# Reshaping a nanobody against a lipocalin-like protein

The starting design is a nanobody that sits against the strands of a lipocalin-like domain-containing protein from Prolixibacteraceae, with its three CDR loops and part of its framework in contact.

Target sequence: MKLKSIFSIFIEWLKSPEVFGSKKKLIPGTWHLFEYYEDEGEELLHFDEDALKKDKVLFVLSFLENHEFTVAGNAPVKLLEETTQGKWSVARNFITLINPKDFRNNIEFQFAFEKGNLKLLKKDALGKIEFFGFFHASKQKS

Starting nanobody: EVQLVESGGGVVQPGGSLRLSCVASRIDLSKYYVAWYRQTPGNQRDWLATITTSGNTGYADSVKGRFTVSRDNAKNTVYLQMNSLRPEDTALYYCRDLKYGYWGQGTLVTVSS

Modelled complex:
């Protein structure tokens, strides 16, 4: 069965109100992946929250105040398999994961916040979605 | 100020076991996700395991089934139980809190035949 929901999710994200301004101040923190889409060639696969819980997937992405990032998890997110730590930066509505060995392997996400959740979108050169991930803030206390 | 201190490293034969400890001072680890990493010379630190505040765990494929992360909140300590050790597990092992990103100094594990 071919999944056709990608257009509806993309449309909803485009139509979602985005509060511009201090949103980049919300980026620092540890973010727990709970749903994502990833390109697998001819099809965009979808892994919803129930599927990730069933498979006991734990995947956290940390953006630290010192502009370090780390990936700490076992989700099969192919985009991040070889870029698991480094520096991050932000400009406008983009977060860049900087590869310390070769900037040509930097990964740039469009980002937005919705109801306290972080959304990260990566497109290929043709504008096709490679990765679209949804993260909630980790339940860590200060 | 804040310190994480790893211990329990040593030299073991293939197939052996070690338990590593990560003890924290000046922060309460029960409030944070804690992860274990390892590093060989010339390489970045590789993620191995994470334990969440609710006790959920996740493991890298290379160690799944062999390594177990756990915590003892009364001792402010996170453990990594390593079983069925292999020569490729030889590395410097680090813990890290995933709220502030503090690293320990590392503890060396050598698995030699």
């Amino acid at each position: 069965m071919k999944l056709k929901s990608i257009f509806s999710i993309f449309i909803e994200w485009l139509k979602s109100p985005e509060v511009f301004g201090s949103k980049k101040k919300l980026i620092p923190g540890t973010w727990h992946l709970f749903e994502y889409y990833e390109d697998e060639g001819e099809e965009l696969l979808h892994f919803d929250e129930d599927a990730l819980k069933k498979d006991k997937v734990l995947f956290v992405l940390s953006f630290l105040e010192n502009h370090e990032f780390t990936v700490a998890g076992n989700a099969p997110v192919k985009l991040l398999e070889e870029t698991t730590q480094g520096k991050w930066s932000v400009a406008r509505n983009f977060i860049t994961l900087i590869n310390p060995k070769d900037f040509r392997n930097n990964i740039e996400f469009q980002f937005a916040f919705e109801k306290g959740n972080l959304k990260l979108l990566k497109k290929d050169a043709l504008g096709k979605i490679e990765f679209f991930g949804f993260f909630h803030a980790s339940k860590q206390k200060s | 100020e804040v310190q994480l201190v790893e211990s329990g490293g040593g030299v073991v034969q293939p197939g052996g076991s070690l338990r590593l400890s990560c003890v924290a001072s000046r922060i309460d680890l029960s409030k944070y996700y804690v992860a274990w990493y390892r590093q060989t010379p010339g390489n970045q630190r590789d993620w191995l395991a994470t334990i969440t505040t609710s006790g959920n765990t996740g493991y890298a494929d290379s160690v799944k089934g062999r390594f177990t992360v756990s915590r003892d909140n009364a001792k402010n300590t996170v453990y990594l139980q390593m079983n069925s050790l292999r020569p490729e597990d030889t590395a410097l092992y680090y813990c890290r809190d995933l709220k502030y990103g503090y690293w320990g100094q590392g503890t060396l594990v050598t698995v030699s035949s």

Residues are numbered sequentially along each chain, not by an antibody scheme. All structures and binding effects here are computed predictions, not laboratory measurements.

The binder's Tyr33 lies against target Val60, Ser138 and Gln140 and hydrogen-bonds to His32. In CDR3, Arg96 reaches target Glu68 and Thr70, while the framework's Trp47 rests on target Ala72, Gly73 and Asn74.

## p.Tyr33Arg

Does p.Tyr33Arg in CDR1 loosen the binder's hold? Yes, the predicted hold is far weaker. Tyrosine offers a flat ring to target Val60 and a hydrogen bond to His32, whereas arginine yields no reliable pose. A flexible, charged chain probably suits this partly nonpolar surface poorly.

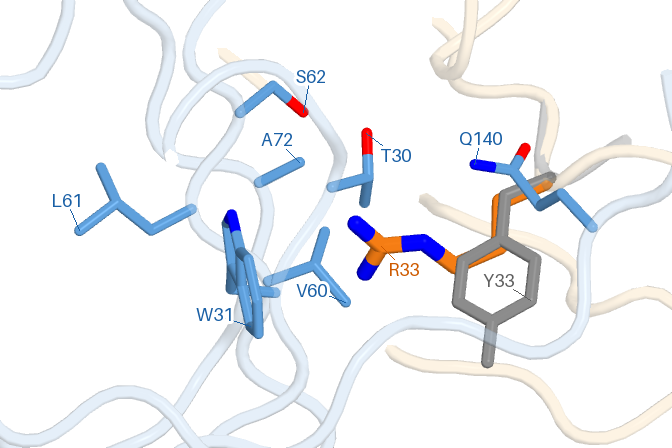
Close-up of p.Tyr33Arg on the earlier pose near target Val60 and Gln140, with the old side chain gray, the new one orange and target residues blue. The close-ups each come from a single predicted structure, whose polar contacts are dashed; some don't hold up in repeat predictions, and the text doesn't count them.

## p.Lys99Asn and p.Gly101Asn

Are p.Lys99Asn and p.Gly101Asn in CDR3 good or bad for binding? Good, by prediction, and the pair becomes the running best.

Lys99 leans on target Gln140; the shorter, neutral Asn99 instead hydrogen-bonds to target Thr30. Asn101 settles against target Leu64, which glycine only grazes. The binder's Leu98 gains contact with target Val60 and Ser62, while its Lys31 and Tyr32 release the target's tail. CDR3 may sit more snugly, though neither mutation can be credited alone.

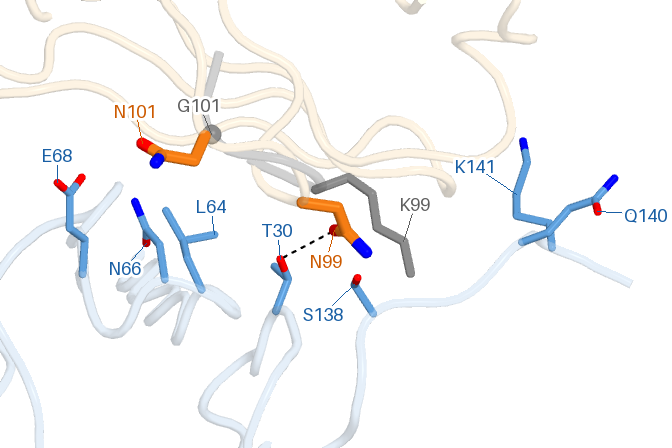
p.Lys99Asn and p.Gly101Asn with target Thr30, Leu64 and Gln140.

## p.Thr50Trp and p.Asn99Leu

Do p.Thr50Trp and p.Asn99Leu weaken or strengthen binding? They weaken it sharply in the prediction, leaving no dependable pose. Thr50 in CDR2 touches target Leu58 and hydrogen-bonds to the backbone of Ala72, so tryptophan may crowd that spot. Leucine cannot reproduce Asn99's side-chain bond to target Thr30. Either could be responsible.

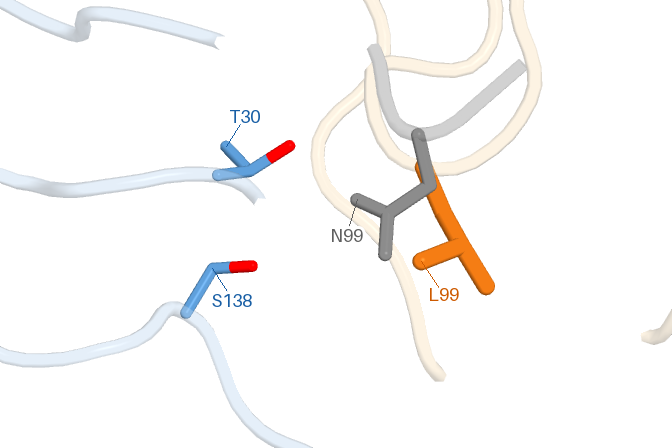
p.Asn99Leu on the earlier pose, beside target Thr30 and Ser138.

## p.Leu98Arg

Does p.Leu98Arg in CDR3 reduce the binder's grip? Yes, the modelled grip drops steeply. Leucine nestles against target Val60 and Ala72, and its backbone bonds to Thr30 and Ser62. Arginine finds no convincing placement, plausibly because it is too long and too polar for this hydrophobic patch.

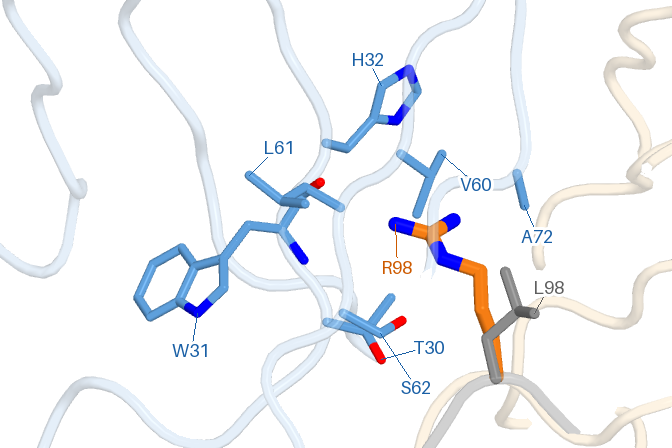
p.Leu98Arg on the earlier pose, among target Thr30, Val60, Ser62 and Ala72.

## p.Tyr32Lys

Is p.Tyr32Lys in CDR1 good or bad for binding? Very bad, the prediction says. Tyr32 has no consistent target contact in the running best, yet lysine leaves the pose uncertain. The contacts do not explain this; perhaps tyrosine supports the loop's shape.

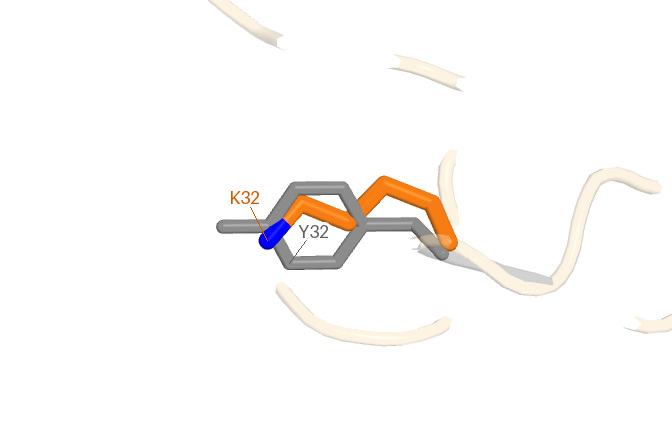
p.Tyr32Lys on the earlier pose, with no target residue close enough to draw.

## p.Tyr100Asp

Does p.Tyr100Asp in CDR3 weaken or strengthen binding? It strengthens predicted binding, and joins Asn99 and Asn101 in the running best.

Tyrosine only brushes target Leu64, and aspartate only brushes target Lys141. A negative charge near that lysine could be favorable, but no salt bridge appears. The binder's Thr52 gains contact with target Leu58, while its Leu98 and Asn99 lose hydrogen bonds to target Ser62 and Thr30, respectively. The contacts alone do not account for the gain.

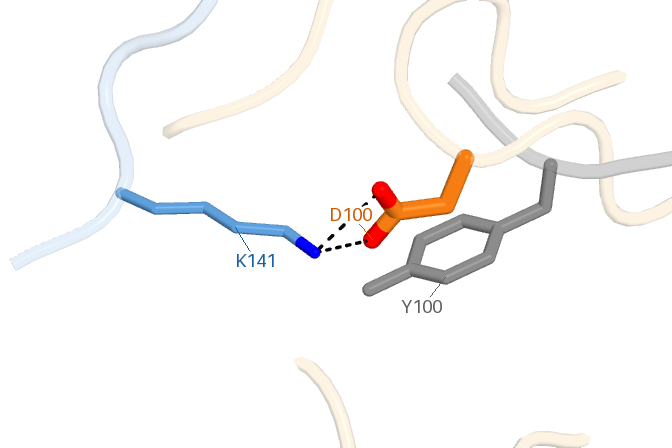
p.Tyr100Asp near target Lys141, with the old binder laid onto the new pose.

## p.Tyr32Ile and p.Arg96Ser

Do p.Tyr32Ile and p.Arg96Ser lessen the hold? Yes, the computed hold is much poorer. In the running best, Tyr32 now rests on target Lys141, and Arg96 lies against target Thr70 and hydrogen-bonds to it. The variant has no trustworthy pose. Serine is probably too short to reach that threonine, but losing the tyrosine ring may matter too.

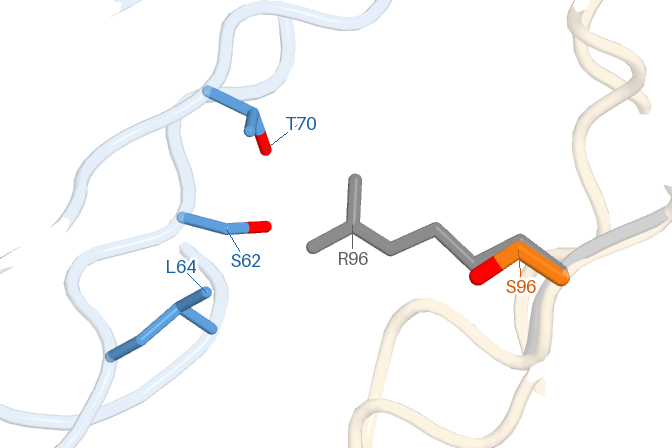
p.Arg96Ser on the earlier pose, near target Ser62, Leu64 and Thr70.

## p.Tyr33Trp and p.Arg96Tyr

Good or bad for binding: p.Tyr33Trp with p.Arg96Tyr? Bad, by a wide predicted margin, and the pose becomes uncertain. Tryptophan stays aromatic but is larger and lacks the hydroxyl of Tyr33, which hydrogen-bonds to target His32. Tyrosine replaces arginine's flexible reach toward target Thr70 with a rigid ring. Either change could spoil the fit.

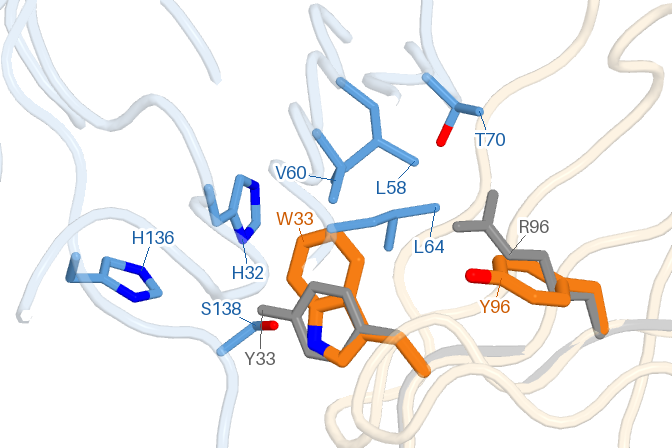
p.Tyr33Trp and p.Arg96Tyr on the earlier pose, with target His32, Val60 and Thr70.

## p.Arg96Met and p.Leu98Tyr

Do p.Arg96Met and p.Leu98Tyr weaken or strengthen binding? They are predicted to weaken it greatly, and no credible pose emerges. Methionine keeps much of arginine's length but cannot donate a hydrogen bond to target Thr70. Tyrosine may be too bulky where Leu98 meets target Ala72. Their effects cannot be separated.

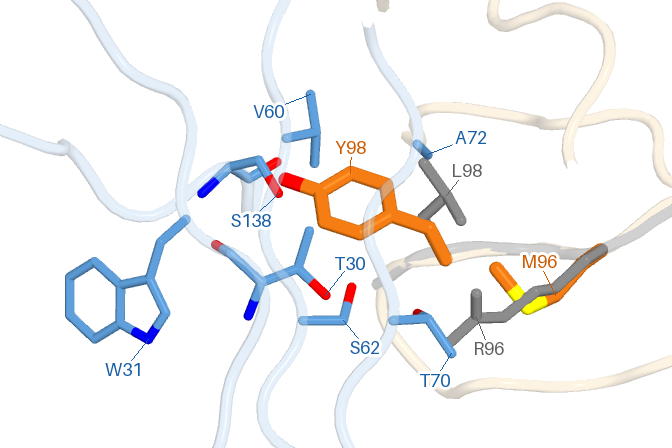
p.Leu98Tyr and p.Arg96Met on the earlier pose, near target Val60, Thr70 and Ala72.

## p.Leu98Trp

Does p.Leu98Trp reduce how well the binder holds on? Yes, the expected hold falls heavily. Leucine's contact with target Ala72 and backbone bond to Thr30 give way to an unresolved pose. Tryptophan is hydrophobic too, so its size and shape are the likelier problem.

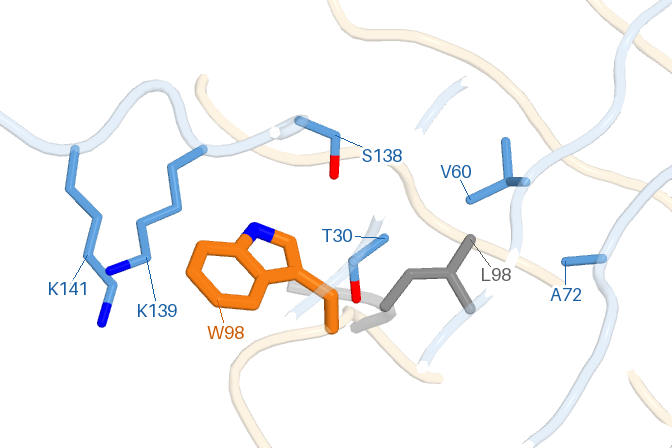
p.Leu98Trp on the earlier pose, beside target Thr30, Val60 and Ala72.

## p.Leu98Ile

Is p.Leu98Ile good or bad for binding? Very bad, as modelled. Isoleucine still touches target Ala72, adds packing against Thr30 and Val60, and moves its backbone bond from Thr30 to Ser62. The binder's Tyr37 and Asn99 gain hydrogen bonds, while its Thr52 leaves target Leu58.

These contacts do not explain the loss. Isoleucine matches leucine in size but branches closer to the backbone, so the site may demand a particular shape.

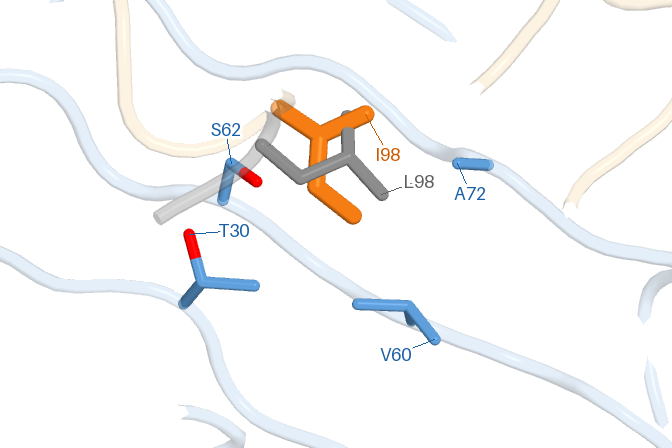
p.Leu98Ile with target Thr30, Val60, Ser62 and Ala72.

## p.Tyr33Thr

Does p.Tyr33Thr weaken or strengthen binding? It weakens predicted binding severely. Threonine still touches target His32, but loses the hydrogen bond to it and the packing against Val60 and Ser138. A hydroxyl seems insufficient without the ring that positions it and covers the surface.

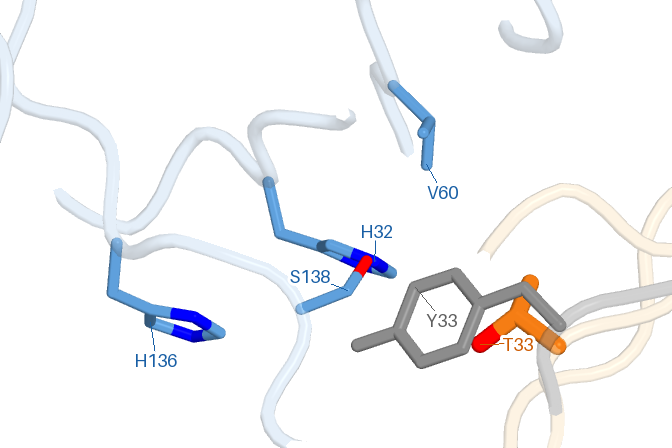
p.Tyr33Thr near target His32, Val60 and Ser138.

## p.Tyr33Trp and p.Thr53Val

Do p.Tyr33Trp and p.Thr53Val loosen the hold? Yes, the predicted hold is far looser, with no settled pose. Thr53 in CDR2 has no lasting target contact, and valine is similar in size. Suspicion therefore falls on replacing Tyr33 against target His32, Val60 and Ser138, although tryptophan is never tried there alone.

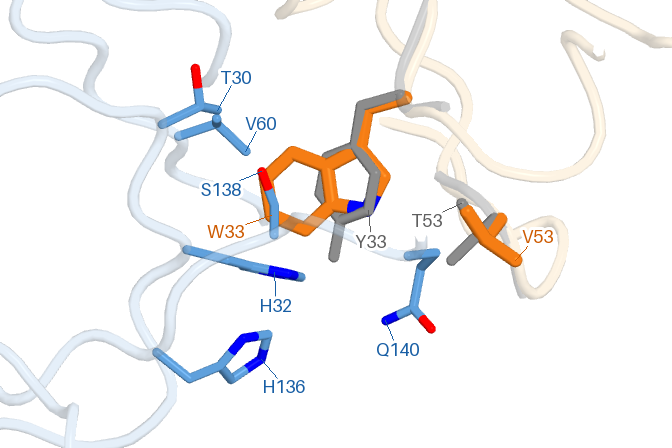
p.Tyr33Trp and p.Thr53Val on the earlier pose, with target His32, Val60 and Ser138.

## p.Gly58Ile

Good or bad for binding: p.Gly58Ile in CDR2? Bad, and the computed loss is large. Glycine skims target Leu58, whereas isoleucine presses against both Leu58 and Asn74. The binder's Tyr37 gains a bond to the backbone of target Val71, but its Trp47 and Tyr59 lose target Asn74, and its Thr50 loses the bond to target Ala72. The added bulk appears to wedge these neighbors away.

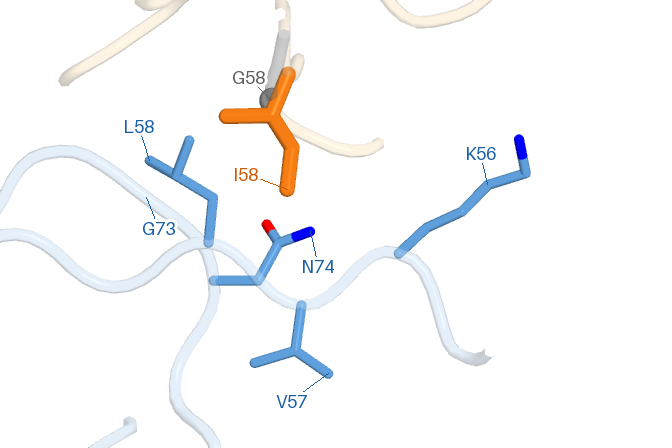
p.Gly58Ile beside target Leu58, Gly73 and Asn74.

## p.Tyr32Trp and p.Asn99Gly

Do p.Tyr32Trp and p.Asn99Gly weaken or strengthen binding? They weaken it, according to the prediction. Tryptophan does not maintain Tyr32's contact with target Lys141. Asn99, which in the running best hydrogen-bonds to target Ser138, becomes a glycine that just grazes target Thr30. New bonds from the binder's Tyr37 and Leu98 apparently do not compensate, and either mutation could carry the cost.

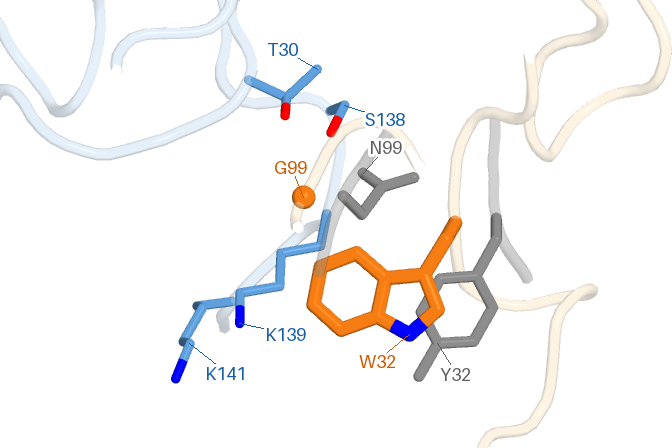
p.Asn99Gly and p.Tyr32Trp near target Thr30, Ser138 and Lys141.

## p.Asn99Ser

Does p.Asn99Ser reduce the hold? No, the predicted hold is about the same, and the running best keeps asparagine. Serine gives up the bonds to target Ser138 and only brushes Thr30 and Leu64. The binder's Thr52 and Asn101 lose packing, while its Tyr37 and Leu98 bond to target Val71 and Ser62, respectively. Asparagine's bonds thus seem dispensable, perhaps offset by those gains.

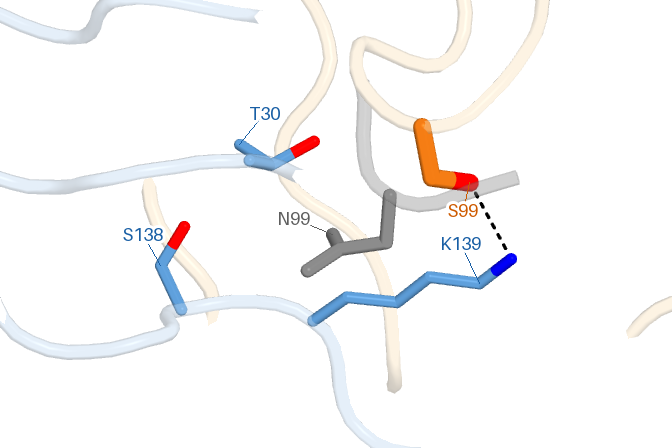
p.Asn99Ser near target Thr30, Ser138 and Lys139.

## What this target wants from a binder

The best design overall carries p.Lys99Asn, p.Tyr100Asp and p.Gly101Asn. It is predicted to bind far better than the start, with moderate confidence in the modelled interface.

Final nanobody: EVQLVESGGGVVQPGGSLRLSCVASRIDLSKYYVAWYRQTPGNQRDWLATITTSGNTGYADSVKGRFTVSRDNAKNTVYLQMNSLRPEDTALYYCRDLNDNYWGQGTLVTVSS

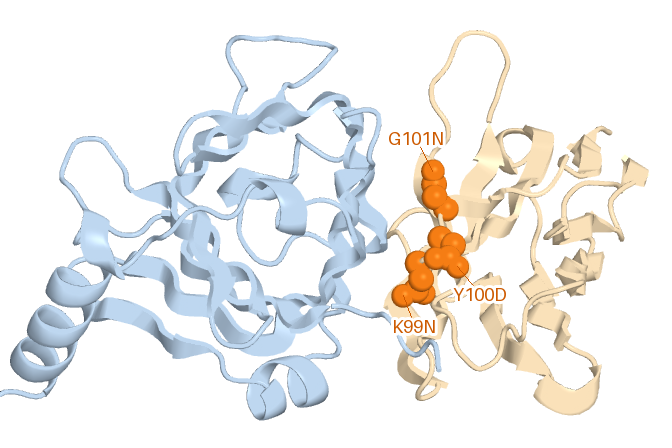
The final complex, with the target pale blue, the binder pale orange and side chains that differ from the start as orange spheres.

The predictions favor keeping two binder anchors: Tyr33, with its ring and hydroxyl against target His32, Val60 and Ser138, and the hydrophobic Leu98 against target Ala72, where even isoleucine is a poor substitute. Tyr32 is also best retained. So is the long hydrogen-bond donor Arg96 at target Thr70, though it is only ever changed alongside another residue.

Along target Leu58 and Ala72 to Asn74, the models favor a side-chain-free Gly58 in the binder, leaving room for its Trp47, Thr50 and Tyr59. CDR3 does best with compact polar residues: asparagine or serine at 99, aspartate at 100 and asparagine at 101. The changes to avoid are positive charge at binder positions 32, 33 and 98, shrinking Tyr33, and adding bulk at 58 or 98, even where it promises extra contact.